# Redesigning a nanobody against a cAMP receptor protein

The target is a cAMP receptor protein from Planctomycetaceae.

Target sequence: MSTTDEKSETITITESQLAYCSMFASLTPSQRQEFLDLAEVETFTAGETILQEGHETRNLWIIFEGECEVLKSTGDDEQQRLASLEQGAVFGEMSFFNPAPHSATVKAVTDVTVLRMSRERYSELEISGLRPAHRIAYETAVVMADRLRKMDHWVSGLLADDVHPQKQEEWSEFRAKLYTHWEF

Starting nanobody, numbered sequentially along the chain: QVQLVESGGSLVQPGGSLRLSCAASGRTSSIKAMGWFRQAPGKEREFVAAINWKFDLLNYADSAKGRFTLSRDNTKNTVYLQMNSLKPDDTAVYYCAALTRPGRASKEKYYDYWGQGTQVTVSS

All structures and binding effects described here are computed predictions, and none has been measured.

Round 1. The nanobody receives F55I + D56Y in its CDR2 loop, and the predicted effect is positive. Ile55 keeps the old phenylalanine's contacts with the target's Tyr20, Phe64 and Gln87 but no longer reaches Cys21 or Gly88. Position 56 retains its backbone hydrogen bond to target Gln17, while the aspartate's hydrogen bond to Tyr20 gives way to tyrosine packing. Nonpolar contact may suit this aromatic patch, although neither change can take the credit alone. The pair becomes part of the working design.

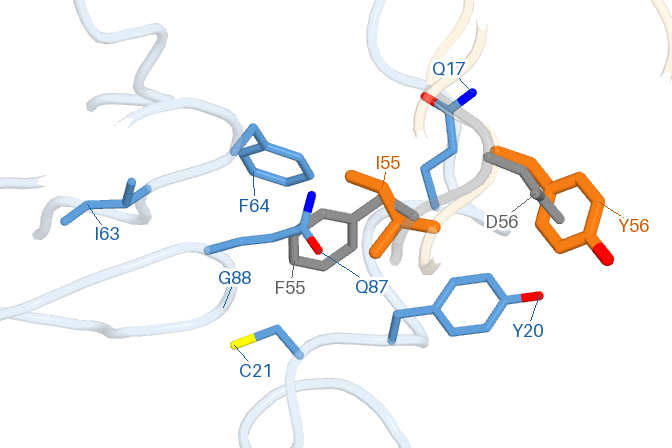
F55I + D56Y, with old side chains in gray, new ones in orange, and target residues including Gln17, Tyr20 and Phe64 in blue. Here and below, any dashes link polar atoms that lie close in one sampled model; the description keeps to bonds found in a majority of the models.

Round 2. G103E + S106N, both in CDR3, has a strongly negative predicted effect. In the working design, Gly103 lies at the edge of contact with the target's Glu65, Gly66, Thr110 and Asp111, and Ser106 hydrogen-bonds to target Glu9. The variant cannot be placed reliably, so its contacts are unknown. A glutamate could plausibly crowd this spot or be repelled by the nearby acids, but the asparagine may also contribute. Neither is kept.

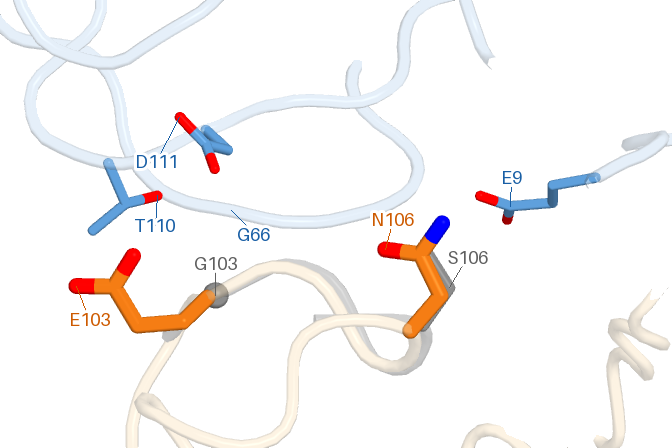
G103E + S106N laid onto the earlier design's pose, beside target Glu9, Gly66, Thr110 and Asp111.

Round 3. For Y56V, the predicted effect is negative. Valine still touches target Tyr20 and keeps the backbone bond to Gln17. The losses appear elsewhere: the nanobody's Asp62, Lys65 and Arg104 give up contacts with the target's Ser8, Thr10 and Thr113, respectively. A side chain that branches right next to the backbone may shift how the nanobody sits, though the local contacts do not show why. Tyr56 stays.

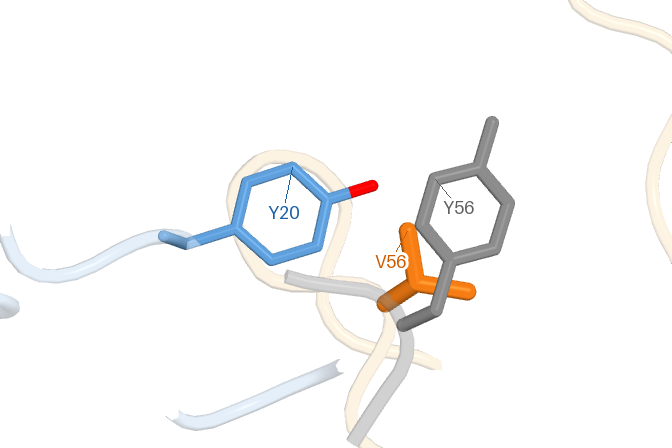
Y56V next to the target's Tyr20.

Round 4. Y56S + K107R comes out neutral in the prediction. Serine preserves the backbone bond to target Gln17 but loses the packing against Tyr20. In CDR3, Arg107 forms a salt bridge with target Asp111, which the lysine only grazes, while the nanobody's Arg104 loses its hydrogen bond to Thr113. A gain and a loss may cancel, or both changes may matter little. The working design is unchanged.

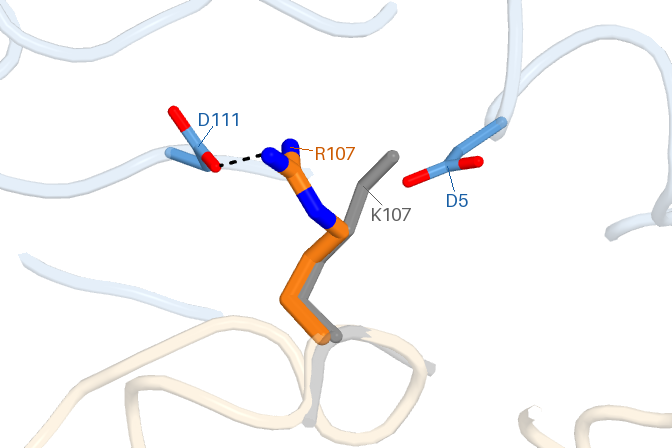
K107R with the target's Asp5 and Asp111.

Round 5. The predicted effect of S106P is strongly negative. Serine's hydroxyl bonds to target Glu9, whereas the proline variant has no dependable binding arrangement to inspect. Proline removes both the hydroxyl and the backbone NH, and it restricts the shapes a loop can take. A distorted CDR3 is therefore a reasonable guess, and Ser106 is retained.

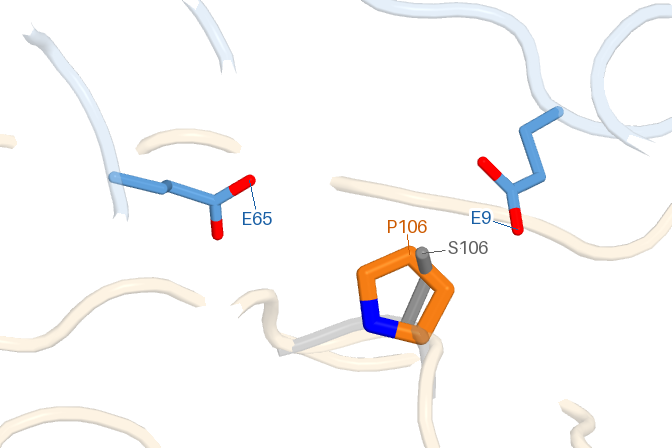
S106P near the target's Glu9 and Glu65.

Round 6. K54F, in CDR2, has a positive predicted effect. The lysine only brushes the target's Tyr20 and Gln87, but phenylalanine settles against Cys21, Phe64, Gln87 and Gly88. This is much of the surface that Phe55 covers in the starting nanobody, and a broad nonpolar ring probably fits it better than a flexible charged chain. Nearby, the nanobody's Asn52 switches its hydrogen bond from Gln87 to the backbone of Phe64, Ile55 leaves Gln87, and Asn59 loses its bond to target Glu65. Phe54 is carried forward.

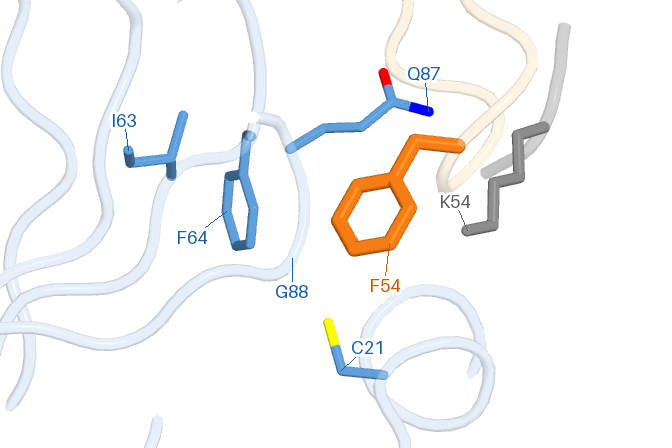
K54F among the target's Cys21, Ile63, Phe64, Gln87 and Gly88.

Round 7. With I55L, the predicted effect is negative. Leucine keeps isoleucine's contacts with target Tyr20 and Phe64 and adds Cys21, while the nanobody's Asn52 loses its hydrogen bond to the Phe64 backbone. The two side chains are alike in size and hydrophobicity, so the difference probably lies in shape and how the surrounding loop accommodates it. Touching more of the target does not guarantee a better fit. Ile55 remains.

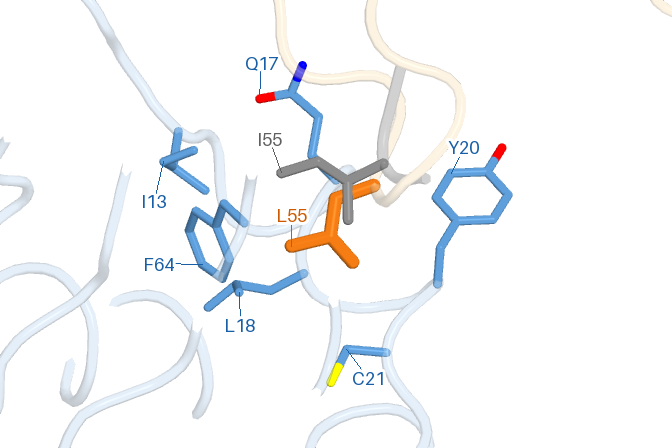
I55L with target residues including Ile13, Tyr20, Cys21 and Phe64.

Round 8. N59Y gives a positive predicted effect. By this stage Asn59, in CDR2, makes only glancing contact with the target's Glu9, Ile11 and Glu65. Tyrosine lies against Ile11 and Glu65 and hydrogen-bonds to Glu65 and Thr113. Its longer reach, with a nonpolar ring and a polar tip, seems well matched to this mixed surface. The nanobody's Leu57 shifts from Glu65 to Thr113, its Arg104 stops packing against target Val112, and its Ser106 loses the bond to Glu9. Tyr59 joins the working design.

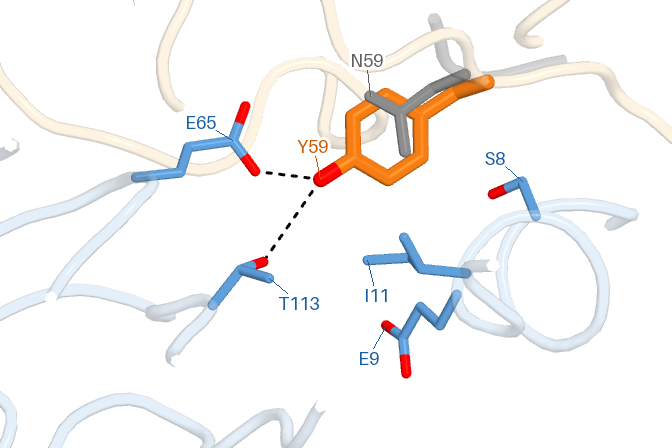
N59Y beside target residues including Ile11, Glu65 and Thr113.

Round 9. In CDR1, K32N has a negative predicted effect. Lys32 forms a salt bridge with target Glu86, whereas the shorter, uncharged asparagine just skims Gln87. The hydrogen bond from the nanobody's Asn52 to the target's Phe64 backbone also disappears. The simplest reading is that a long, positively charged side chain is useful opposite Glu86, and the lysine is kept.

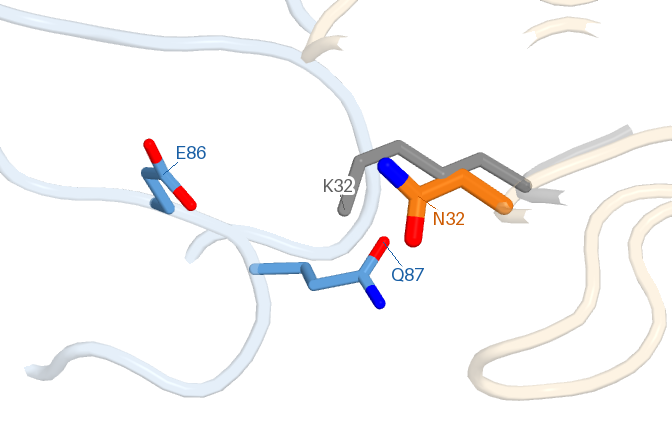
K32N with the target's Glu86 and Gln87.

Round 10. The predicted effect of Y56L is about neutral. Like tyrosine, leucine rests against target Tyr20 and holds the backbone bond to Gln17. The nanobody's Asn52 exchanges its bond to the Phe64 backbone for one to target Glu65, and its Leu57 loses contact with Thr113. Position 56 apparently does not need an aromatic ring, and leucine's extra length or more distant branch point may explain why it is tolerated where valine is not. With nothing gained, Tyr56 stays.

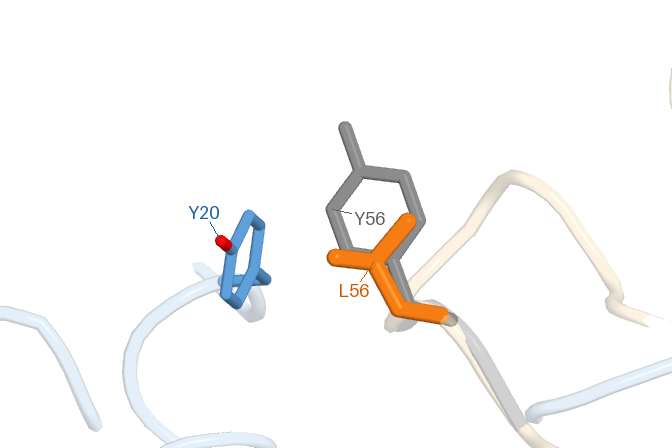
Y56L alongside the target's Tyr20.

Round 11. Together, I55F + A105S have a negative predicted effect. The restored Phe55 extends beyond target Tyr20 and Phe64 to Cys21, Gln87 and Gly88, while its neighbor Phe54 loses contact with Phe64 and Gly88. In CDR3, Ser105 keeps alanine's backbone bond to target Glu65 and adds one from its side chain. The two phenylalanines appear to compete for the same surface, although the serine's contribution cannot be separated out. Both changes are dropped.

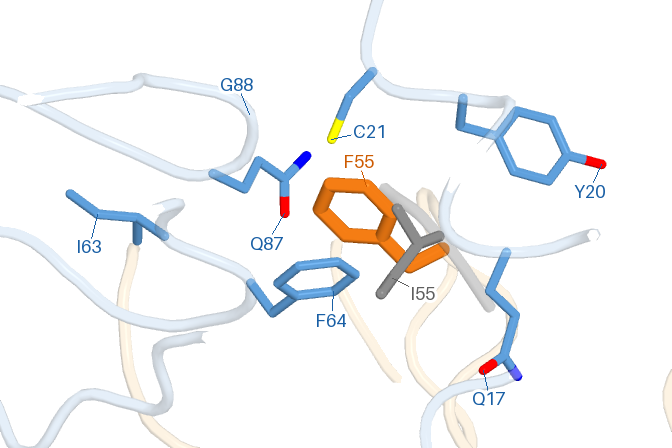
I55F with target residues including Tyr20, Cys21, Phe64, Gln87 and Gly88.

Round 12. I55V + A105G shortens two side chains, and the predicted effect is negative. Valine retains target Phe64 and picks up Ile13 but loses Tyr20, while glycine keeps the backbone bond to Glu65. New backbone hydrogen bonds join the nanobody's Leu58 and Tyr60 to the target's Thr12 and Thr10. However, its Lys32 loses the salt bridge to Glu86 and its Pro102 leaves Gly66. This suggests a shifted fit, which either change could cause, and neither is adopted.

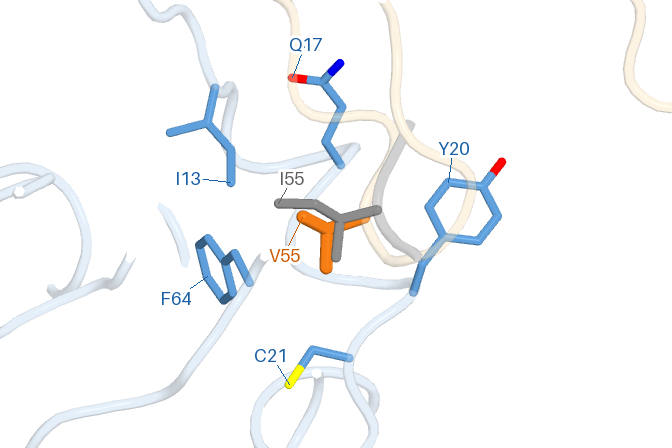
I55V near the target's Ile13, Gln17, Tyr20, Cys21 and Phe64.

Round 13. F54L produces a large negative predicted effect. Where phenylalanine covers the target's Cys21, Phe64, Gln87 and Gly88, leucine reaches only Gln87. The nanobody also loses the Lys32 salt bridge and Asn52's bond to the target backbone. Hydrophobicity alone seems insufficient here: since both leucine and lysine fare worse than phenylalanine, the size and flat face of the ring probably matter. Phe54 is retained.

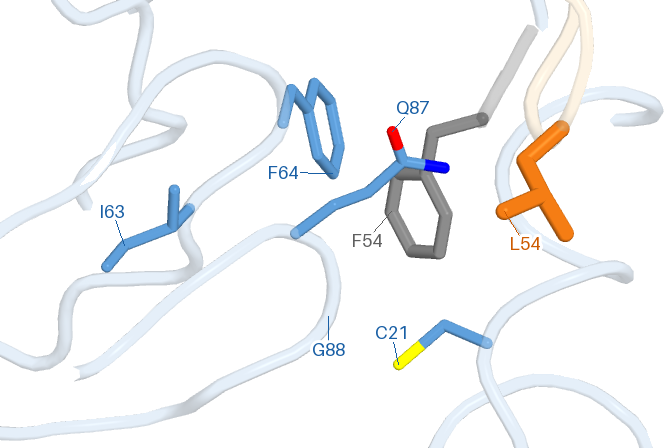
F54L beside the target's Cys21, Ile63, Phe64, Gln87 and Gly88.

Round 14. For I55Q, the predicted effect is strongly negative. Glutamine still meets target Phe64 but loses Tyr20, and the nanobody's Phe54 comes away from Phe64. The backbone bonds seen in round 12 reappear, again without an overall benefit. A polar amide is probably costly between these aromatic side chains, where it sheds water without gaining a hydrogen bond to the target. The working design keeps Ile55.

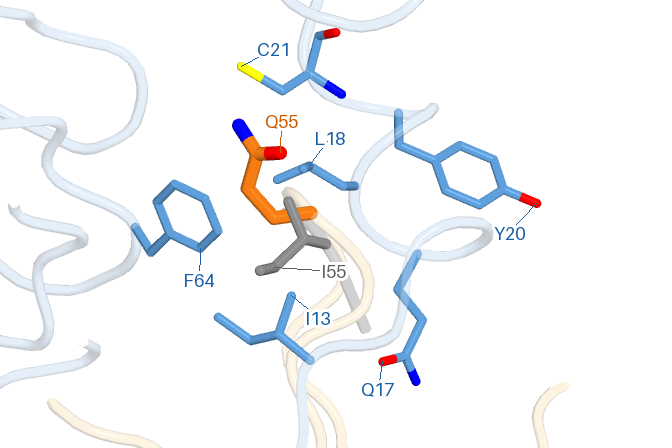
I55Q among target residues including Ile13, Tyr20, Cys21 and Phe64.

Round 15. G103N + S106T is strongly negative in its predicted effect. Asn103 presses against target Thr110, which glycine hardly touches, and Thr106 remains as marginal to target Glu9 as the serine. Elsewhere in the nanobody, Tyr110 loses its contact with Thr110, Arg104 leaves target Thr43, and Tyr59 loses its bond to Thr113. Together with round 2, this suggests little room for a side chain at 103, but both rounds also alter 106. The pair is discarded.

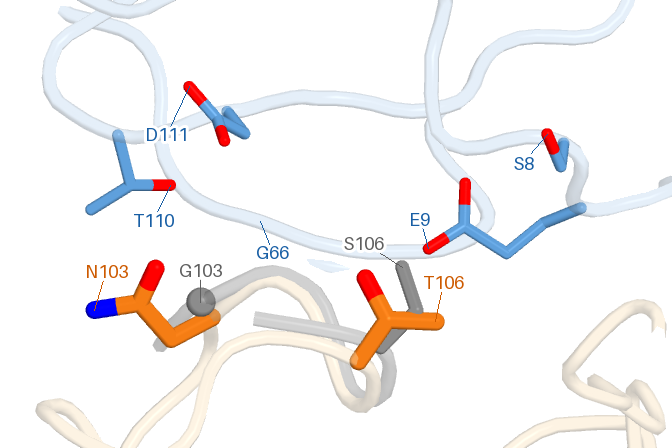
G103N + S106T with the target's Ser8, Glu9, Gly66, Thr110 and Asp111.

Round 16. P102D, in CDR3, has a large negative predicted effect. Proline sits against the target's Gly66, Glu67 and Glu86. Aspartate keeps only the packing with Glu67 and brings a negative charge close to both glutamates. Repulsion is the likely cause, perhaps compounded by the loss of proline's rigidity, and a recovered bond from the nanobody's Ser106 to target Glu9 does not make up for it. Pro102 stays.

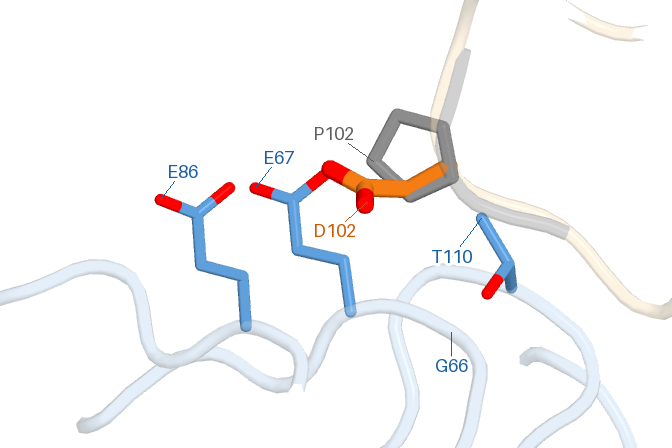
P102D near the target's Gly66, Glu67, Glu86 and Thr110.

The best design overall is the one reached in round 8, carrying K54F + F55I + D56Y + N59Y. Relative to the starting nanobody, the predicted effect is strongly positive, though the interface is modelled with only moderate confidence.

Final sequence: QVQLVESGGSLVQPGGSLRLSCAASGRTSSIKAMGWFRQAPGKEREFVAAINWFIYLLYYADSAKGRFTLSRDNTKNTVYLQMNSLKPDDTAVYYCAALTRPGRASKEKYYDYWGQGTQVTVSS

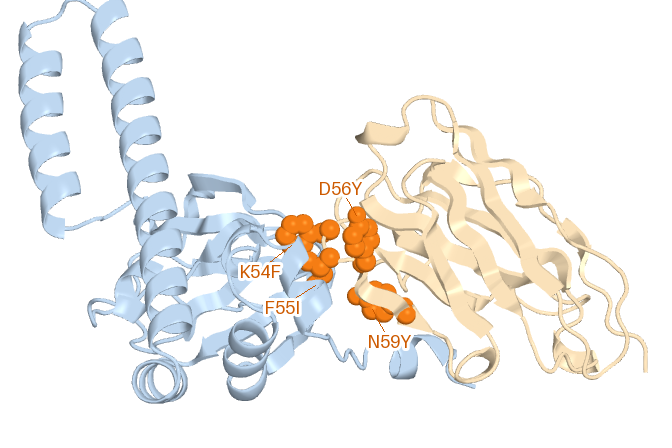
The whole final complex, with the target in pale blue, the nanobody in pale orange, and the side chains that differ from the start as orange spheres.

Against this target, the predictions favor a CDR2 with well-fitted nonpolar side chains. Phenylalanine at 54 covers the target's Cys21, Phe64, Gln87 and Gly88. Beside it, isoleucine at 55 meets Tyr20 and Phe64 and is preferred over leucine or glutamine. Position 56 accepts tyrosine or leucine against Tyr20, and tyrosine at 59 combines packing against target Ile11 with hydrogen bonds to Glu65 and Thr113.

Around that core, the favored design complements an acidic surface. The nanobody's Lys32 pairs with Glu86, its Arg104 with Glu9 and Glu65, and its Tyr110 hydrogen-bonds to Asp111, although only the lysine is tested by substitution. The predictions favor keeping Pro102, Gly103 and Ser106 in CDR3. They argue against a smaller side chain at 54, a polar one at 55, valine at 56, proline at 106, and new negative charge beside the target's glutamates.